Side-chain replacements in a 66-residue minibinder against Parvimonas Soj

The target is the putative sporulation initiation inhibitor protein Soj from Parvimonas; the sequence shown may be one domain of it.

Target sequence: MKIVTVGNQKGGVGKTTSTMNLGVALKELGKRVLLIDFDPQNSLSIYLNHDGDDRNTIDDLISKFLFKQTINLTDYIKISENDEIEYIPSSPYLSVVEKQMETRLAREMILNEILADDFFKQYDYILIDTSPSISTLMTNALATSTDIIIPVQSQYFTIESLRLVYNTIEQIKVHLNANLRVLGILPTMIENTVMSRMVLEHLKLEYKKDLFNTTISKSTVASESTAIKTSLVKLNSKLGEQYLELAKEVINKE

Starting binder sequence: MDLEDLSIEELKELLVELIKEYFKRTGDDDDDDETPEDLLKQVHEFFGGDKEAIKFFIRFLERQLQ

In silico complex, binder last:
Amino acid sequence: MKIVTVGNQKGGVGKTTSTMNLGVALKELGKRVLLIDFDPQNSLSIYLNHDGDDRNTIDDLISKFLFKQTINLTDYIKISENDEIEYIPSSPYLSVVEKQMETRLAREMILNEILADDFFKQYDYILIDTSPSISTLMTNALATSTDIIIPVQSQYFTIESLRLVYNTIEQIKVHLNANLRVLGILPTMIENTVMSRMVLEHLKLEYKKDLFNTTISKSTVASESTAIKTSLVKLNSKLGEQYLELAKEVINKE
Amino acid sequence: MDLEDLSIEELKELLVELIKEYFKRTGDDDDDDETPEDLLKQVHEFFGGDKEAIKFFIRFLERQLQ
Repeated sequence: MKIVTVGNQKGGVGKTTSTMNLGVALKELGKRVLLIDFDPQNSLSIYLNHDGDDRNTIDDLISKFLFKQTINLTDYIKISENDEIEYIPSSPYLSVVEKQMETRLAREMILNEILADDFFKQYDYILIDTSPSISTLMTNALATSTDIIIPVQSQYFTIESLRLVYNTIEQIKVHLNANLRVLGILPTMIENTVMSRMVLEHLKLEYKKDLFNTTISKSTVASESTAIKTSLVKLNSKLGEQYLELAKEVINKE
Repeated sequence: MDLEDLSIEELKELLVELIKEYFKRTGDDDDDDETPEDLLKQVHEFFGGDKEAIKFFIRFLERQLQ
């Protein structure tokens, strides 16, 4: 089983789109996949068309865990209508629950303790979409993960954002999770321009084996996919094909 | 020359020259007919007025070209 955090400390890098579409791509390749929305912005839950009246969210699950209430994990597993993928949704209340987590001993290990239940061993992949800032949420996601995927834009500030993420990863590896690996850096929103090639060339030279061969193009189809709440993989789109190639690359790195 | 002494326009032109030389030397020249003017427009749109970012990539390419 692989627990993969999809994250960067900078927003707007295609984190939620990549979590959704890599998850659906892995499922299309025959893998058992669970998506976890672990962001108070709940963008993944919105993309999955989660019913906002259904309060069985990751924030509710954590709250019950913290207060030692009875938990039936099957209540939290939803299936998206359009993509038939299993997920645990979030809500904005996750910000409040994050503050509750901060008062507990070993607050960095709460999600790890929850995911240690044998119930989760039925999945080949668990993909976690987390907040872009250094937080108790991001620390929890990384502490339980086997791997991190780092989506980046082809922009000049990408270099500094990567340095920050790698510093965080090193601190997690030293203090909380020695087995955490960088599965790959994923270039997103790539354009067919000389400047995009220059940024990619810089990434190749500085990050060699951590850079995925697959890149994700810039396309308005991504915002259309979000608006209709259907994955790029289920749409007949070039971006969907790119996420299928990414999924093959992820499987080959096992 | 010290990059601190160059105007933003001079920095962008220098970066254009280094980009073309880098891709020529590495054999990754795809023979796209990018004129210097077209590449300069791309540099302008990509960096805007951020002199520090432009200088960073100039120093990066200078290290690769030795």

Everything below, structures and outcomes alike, was computed by a structure prediction model rather than measured, so real binding may differ.

1. The first mutant carried two replacements, Y22->H on helix 1 and D50->I in the loop before helix 4. It was predicted to bind far worse than the starting design, which stayed the working design. Y22 had packed on the target's E201 and hydrogen-bonded to it, while D50 had done the same with the target's Y156. The model could not place the mutant reliably, so its new contacts can't be read. Isoleucine can't form a side-chain hydrogen bond, which probably hurt at 50, but the two effects can't be separated.

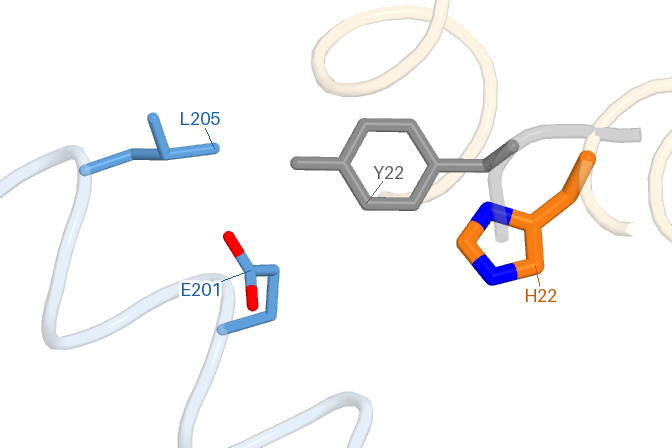
Y22->H laid onto the earlier design's pose, with the old side chain in gray, the new one in orange and target residues E201 and L205 in blue. The close-ups each come from a single predicted structure, whose polar contacts are dashed; the text counts only contacts that most of the models share.

2. Next came D30->S at the start of helix 2, together with L61->V on helix 4. Computed binding was about level with the working design, which was kept. D30 had made only marginal contact with the target's R197, and S30 hydrogen-bonded to it. V61 touched M198 as lightly as L61 had. Elsewhere, Y22 and F23 picked up packing on M198, while D50 lost its packing on Y156. The gains and losses may simply have offset each other.

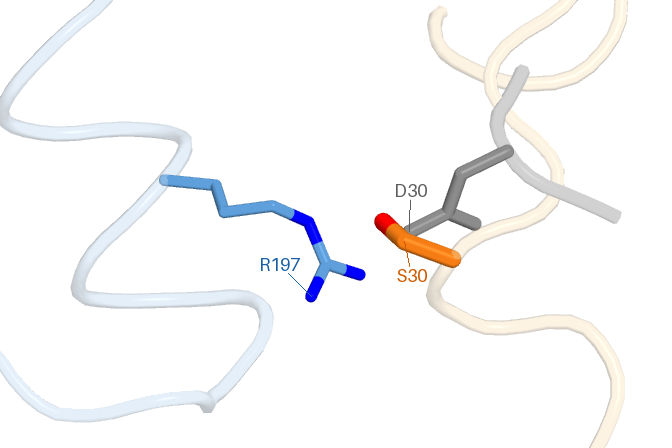
D30->S beside target residue R197.

3. Here Q42->M on helix 3 was paired with D50->E in the loop. The pair was predicted to be badly damaging, and the working design was unchanged. Q42's side chain had hydrogen-bonded to the backbone of the target's V194, and D50 had held Y156. Methionine has no comparable hydrogen bond to offer, and glutamate keeps the charge at 50 but is longer. No dependable pose came out for this mutant, so which replacement did the harm is unknown.

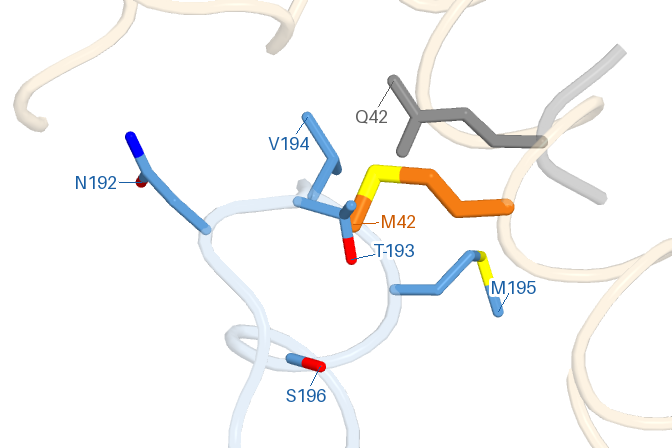
Q42->M laid onto the earlier design's pose, near target residues N192, T193, V194, M195 and S196.

4. This mutant combined Q42->S with F60->W on helix 4. The pair was predicted to be tolerated, with no real change in binding, so it was not carried forward. S42 lost the hydrogen bond to V194's backbone and only grazed M195. W60 kept F60's packing on H202 and L205, added M198 and E206, and hydrogen-bonded to E206. D50 again lost its packing on Y156. The larger, aromatic tryptophan probably made up for what the short serine gave away.

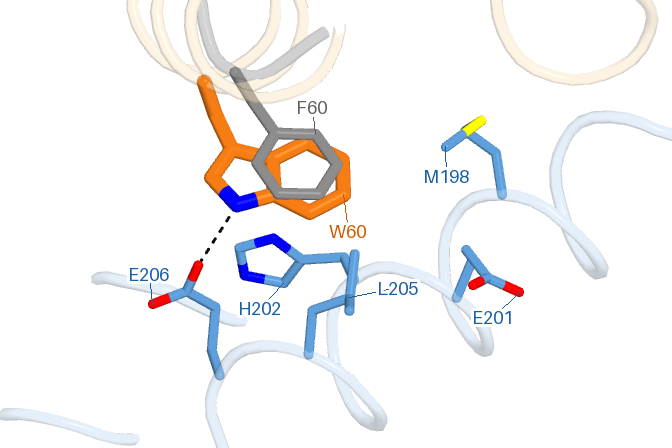
F60->W among target residues M198, E201, H202, L205 and E206.

5. L15->F on helix 1 and F46->I on helix 3 were tried together. The mutant was expected to bind worse, and the working design stood. L15 had little contact with the target, only a light touch on M198. F46 was far more engaged, packing on S154, Q155, Y156, M195 and V199. The model gave no trustworthy placement for either new side chain. Losing the aromatic ring at 46 is a plausible cause, though L15->F may have contributed.

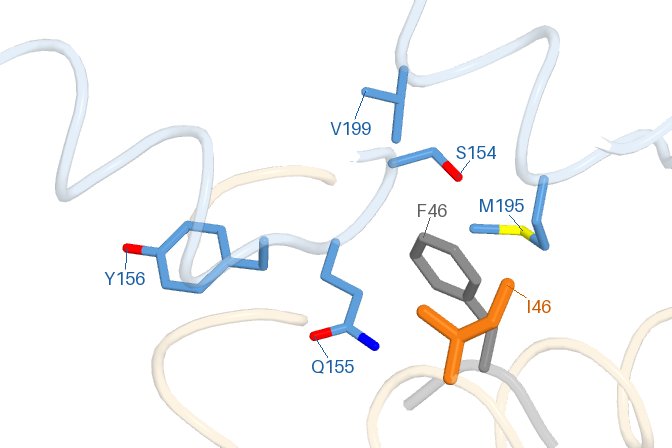
F46->I near target residues S154, Q155, Y156, M195 and V199.

6. Another pair followed: F46->L on helix 3 and F60->Y on helix 4. Computed binding went down sharply, leaving the working design in place. F46 sat against the five target residues just listed, and F60 packed on H202 and L205. Leucine is apolar but lacks the flat ring, which may matter in that pocket. With no reliable pose to inspect, the share owed to F60->Y stays open.

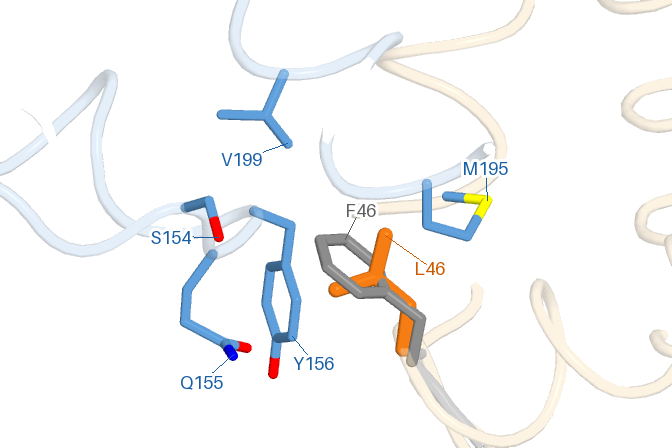
F46->L laid onto the earlier design's pose, near target residues S154, Q155, Y156, M195 and V199.

7. Y22->H came back, this time with D50->E. The mutant was predicted to bind worse, and it was set aside. The contacts at stake were the same as before: Y22 with E201, and D50 with Y156. Glutamate preserved the negative charge at 50, so charge alone was evidently not enough to rescue the pair. The new side chains could not be placed with confidence, and neither replacement can be blamed by itself.

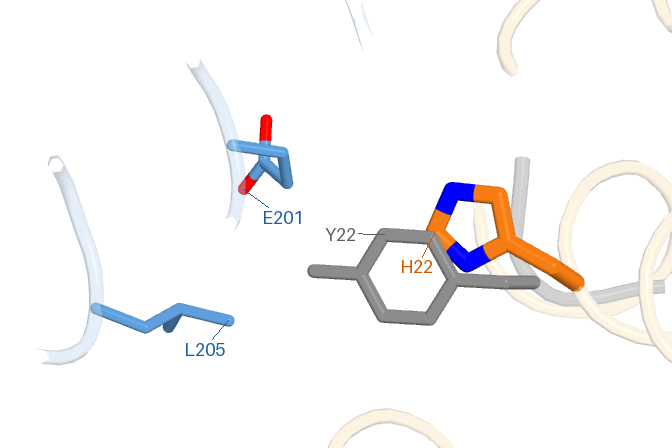
Y22->H laid onto the earlier design's pose, near target residues E201 and L205.

8. Both replacements were on helix 3 in this mutant: L39->V and F47->I. The prediction was a large loss of binding, and the working design did not change. L39 had packed on V194, and F47 on Y156 and M195. Both new side chains are apolar but smaller, so they probably filled less of the space against the target. The pose was too uncertain to confirm that or to divide the loss between them.

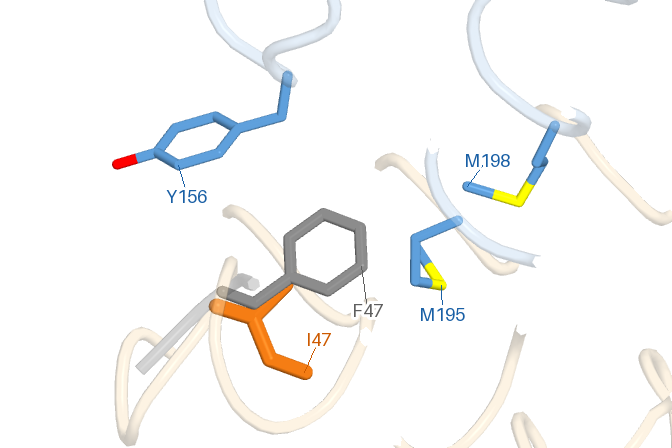
F47->I laid onto the earlier design's pose, near target residues Y156, M195 and M198.

9. F46->M and F60->Y made up this mutant. It was predicted to bind worse than the working design, which was retained. Methionine is long, flexible and apolar, yet it did not stand in for F46 against S154, Q155, Y156, M195 and V199, at least not alongside tyrosine at 60. A missing aromatic ring is again a reasonable guess, but the model settled on no clear pose.

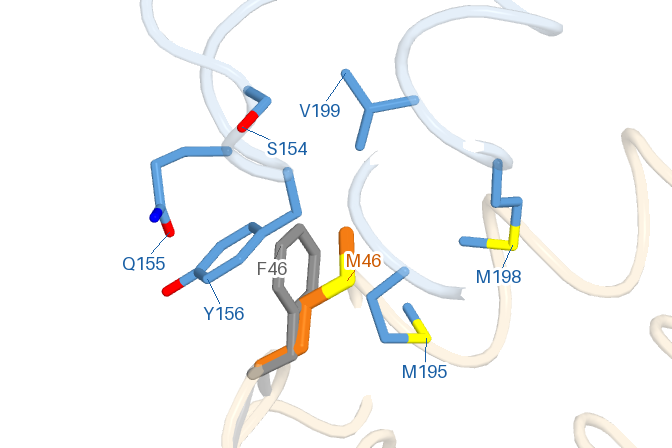
F46->M laid onto the earlier design's pose, near target residues S154, Q155, Y156, M195, M198 and V199.

10. The replacements here were Q42->E on helix 3 and A53->N on helix 4. Together they were predicted to be strongly advantageous, and this mutant became the working design. E42 packed on T193 and V194 and hydrogen-bonded to the backbone of V194 and M195, where Q42 had reached only V194. A53 had merely packed on Y156; N53 hydrogen-bonded to the backbone of F157 and I159 and packed on T158. The likely reason is that polar side chains met exposed backbone at both places. F46 and F57 also gained F157, while F46 and F47 gave up Y156. The credit belongs to the pair.

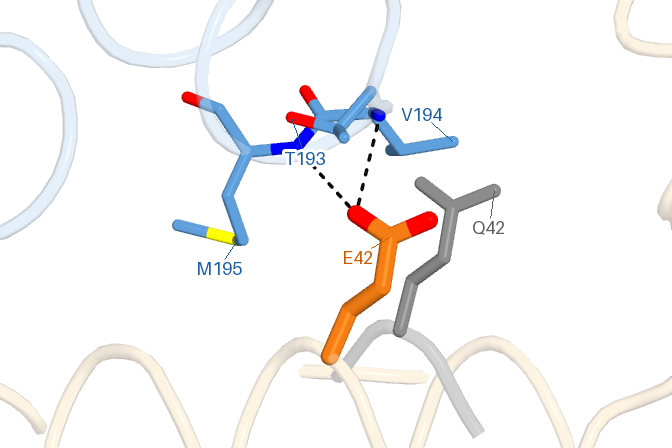
Q42->E near target residues T193, V194 and M195.

11. A single replacement, F56->A on helix 4, was made next. It was predicted to bind better, and it was carried forward. F56 had packed on I159 and E160, and A56 kept only I159. Fewer contacts don't explain a gain. Still, with nothing else changed, the improvement belongs to this replacement, and the large ring was evidently not needed there.

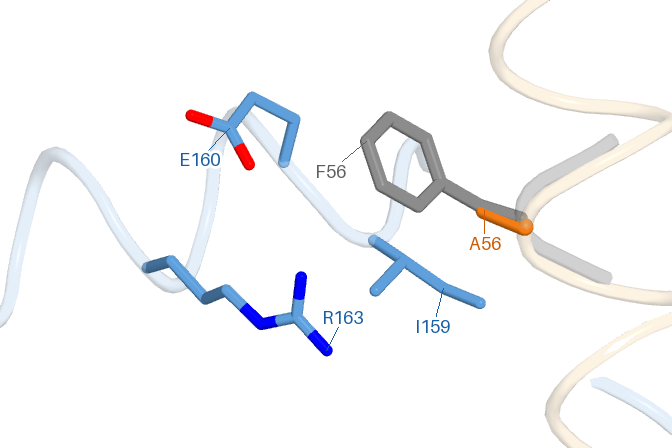
F56->A near target residues I159, E160 and R163.

12. D30->E, on helix 2, was also tested alone. Binding was predicted to stay about the same, so the working design was kept. D30 had no lasting contact with the target at this stage, whereas E30 formed a salt bridge with R197. At the same time, neighboring D31 lost its own salt bridge with R197. One acidic residue seems to have taken over from another, with no net benefit.

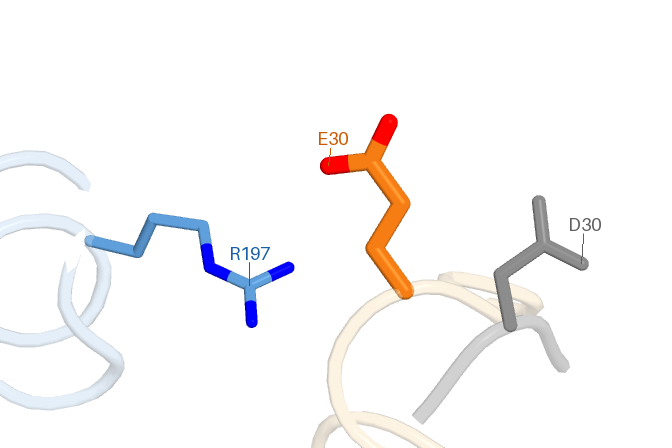
D30->E beside target residue R197.

13. The only change in this mutant was E62->Q on helix 4. The replacement was predicted to be neutral, and the working design remained. Neither E62 nor Q62 had a lasting contact with the target. Removing a negative charge there therefore had nothing nearby to disturb, which fits the flat result.

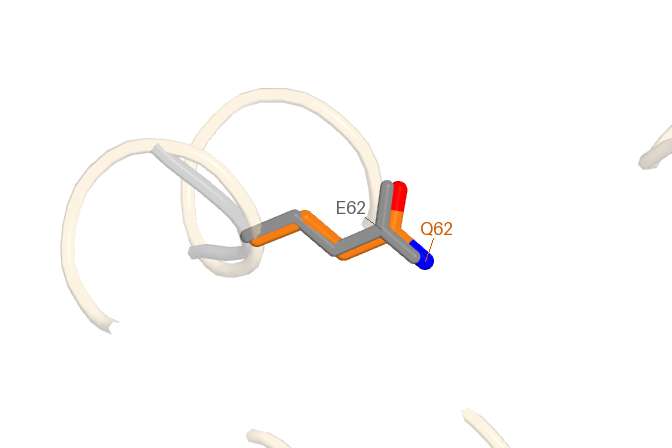
E62->Q, with no target residue close enough to be drawn.

14. D31->I on helix 2 and E34->V in the following loop were introduced together. Computed binding went up, and the mutant became the working design. D31 gave up its salt bridge with R197, and I31 packed on V194 instead. E34 had only brushed V194, while V34 packed on it. Apolar side chains probably suit the apolar V194 better than acidic ones do. The gain can't be divided between the two.

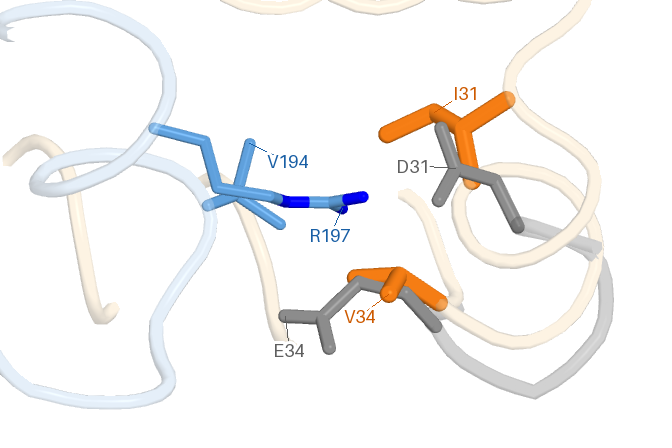
D31->I and E34->V near target residues V194 and R197.

15. F46->W was paired with F57->Y on helix 4. The mutant was predicted to bind far worse and was dropped. On paper the contacts looked healthy: W46 packed on S154, Q155, M195, S196 and V199 and hydrogen-bonded to the backbone of S154, and Y57 hydrogen-bonded to the backbone of F157. Both, however, lost their packing on F157. The contacts don't account for so large a drop; tryptophan's extra bulk may have been a poor fit.

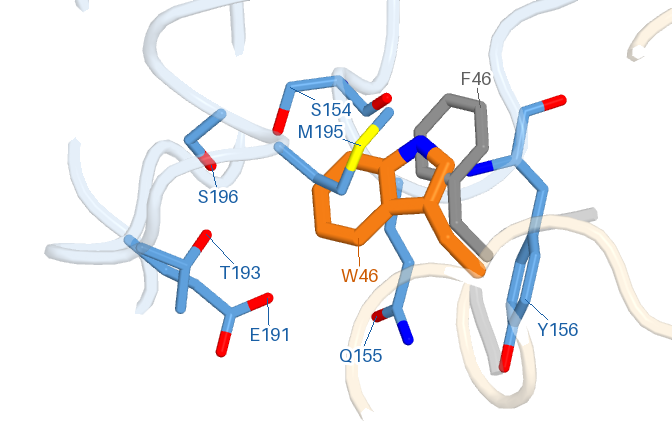
F46->W near target residues S154, Q155, Y156, E191, T193, M195 and S196.

16. This mutant had F23->Y on helix 1 and L39->Q on helix 3. The pair was predicted to be damaging, and the working design was unchanged. F23 had packed on V194, R197, M198 and E201, but Y23 kept only M198. Q39 hardly met V194, on which L39 had packed. New packing by I19 on V194 and by V43 on M195 did not compensate. Added polarity in apolar surroundings is a likely cause, shared between the two in unknown proportion.

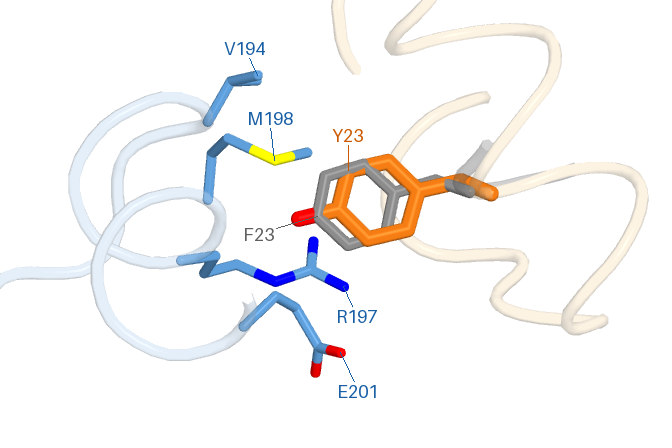
F23->Y near target residues V194, R197, M198 and E201.

17. I31->V on helix 2 and I54->L on helix 4 came last. The mutant was predicted to bind about as well as the working design, which was kept. I31 had packed on V194, while the shorter V31 made only slight contact with R197. Position 54 had no lasting contact with the target before or after. Losing the packing at 31 apparently cost little.

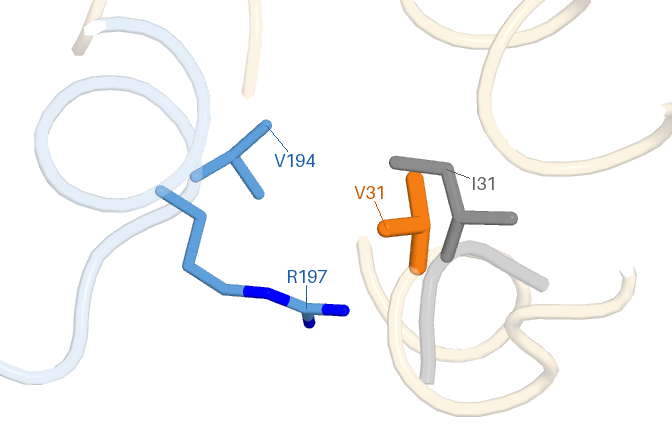
I31->V near target residues V194 and R197.

The best design overall was therefore the mutant from paragraph 14, carrying D31->I, E34->V, Q42->E, A53->N and F56->A. It was predicted to bind far better than the starting design.

Final binder sequence: MDLEDLSIEELKELLVELIKEYFKRTGDDDIDDVTPEDLLKEVHEFFGGDKENIKAFIRFLERQLQ

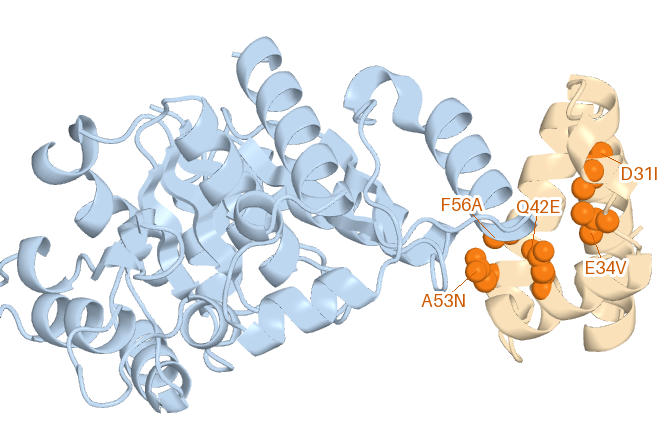
The whole final complex, with the target in pale blue, the binder in pale orange and the side chains that differ from the start as orange spheres.

What this target wants from a binder, as far as the predictions favor anything:

On helix 3, they favored phenylalanine at 46, against Q155, F157, M195 and V199. Isoleucine, leucine, methionine and tryptophan all appeared in losing mutants, though always with a second replacement. L39 and F47 are also best left as sizeable apolar residues, on the same partial evidence. At 42, glutamate reaching the backbone of V194 and M195 was part of the largest gain; serine was tolerated alongside F60->W.

On helix 4, asparagine at 53 suited the backbone of F157 and I159, although it was only tested with Q42->E. Position 56 wanted a small side chain, the clearest lesson here because F56->A was made alone. An aromatic residue at 60 fits H202 and L205: phenylalanine was kept and tryptophan tolerated, while tyrosine was only seen beside changes at 46.

On helix 1, the predictions favored keeping Y22 near E201 and F23 near V194 and M198. Around V194, apolar residues at 31 and 34 were favored over acidic ones as a pair, and valine at 31 did about as well as isoleucine. Extra acidic contact with R197 from position 30 brought nothing.

The things to avoid are reshaping F46, making the apolar contacts around V194 more polar, and altering D50 together with Y22 or Q42. Those D50 pairs all lost, but D50 was never tested alone.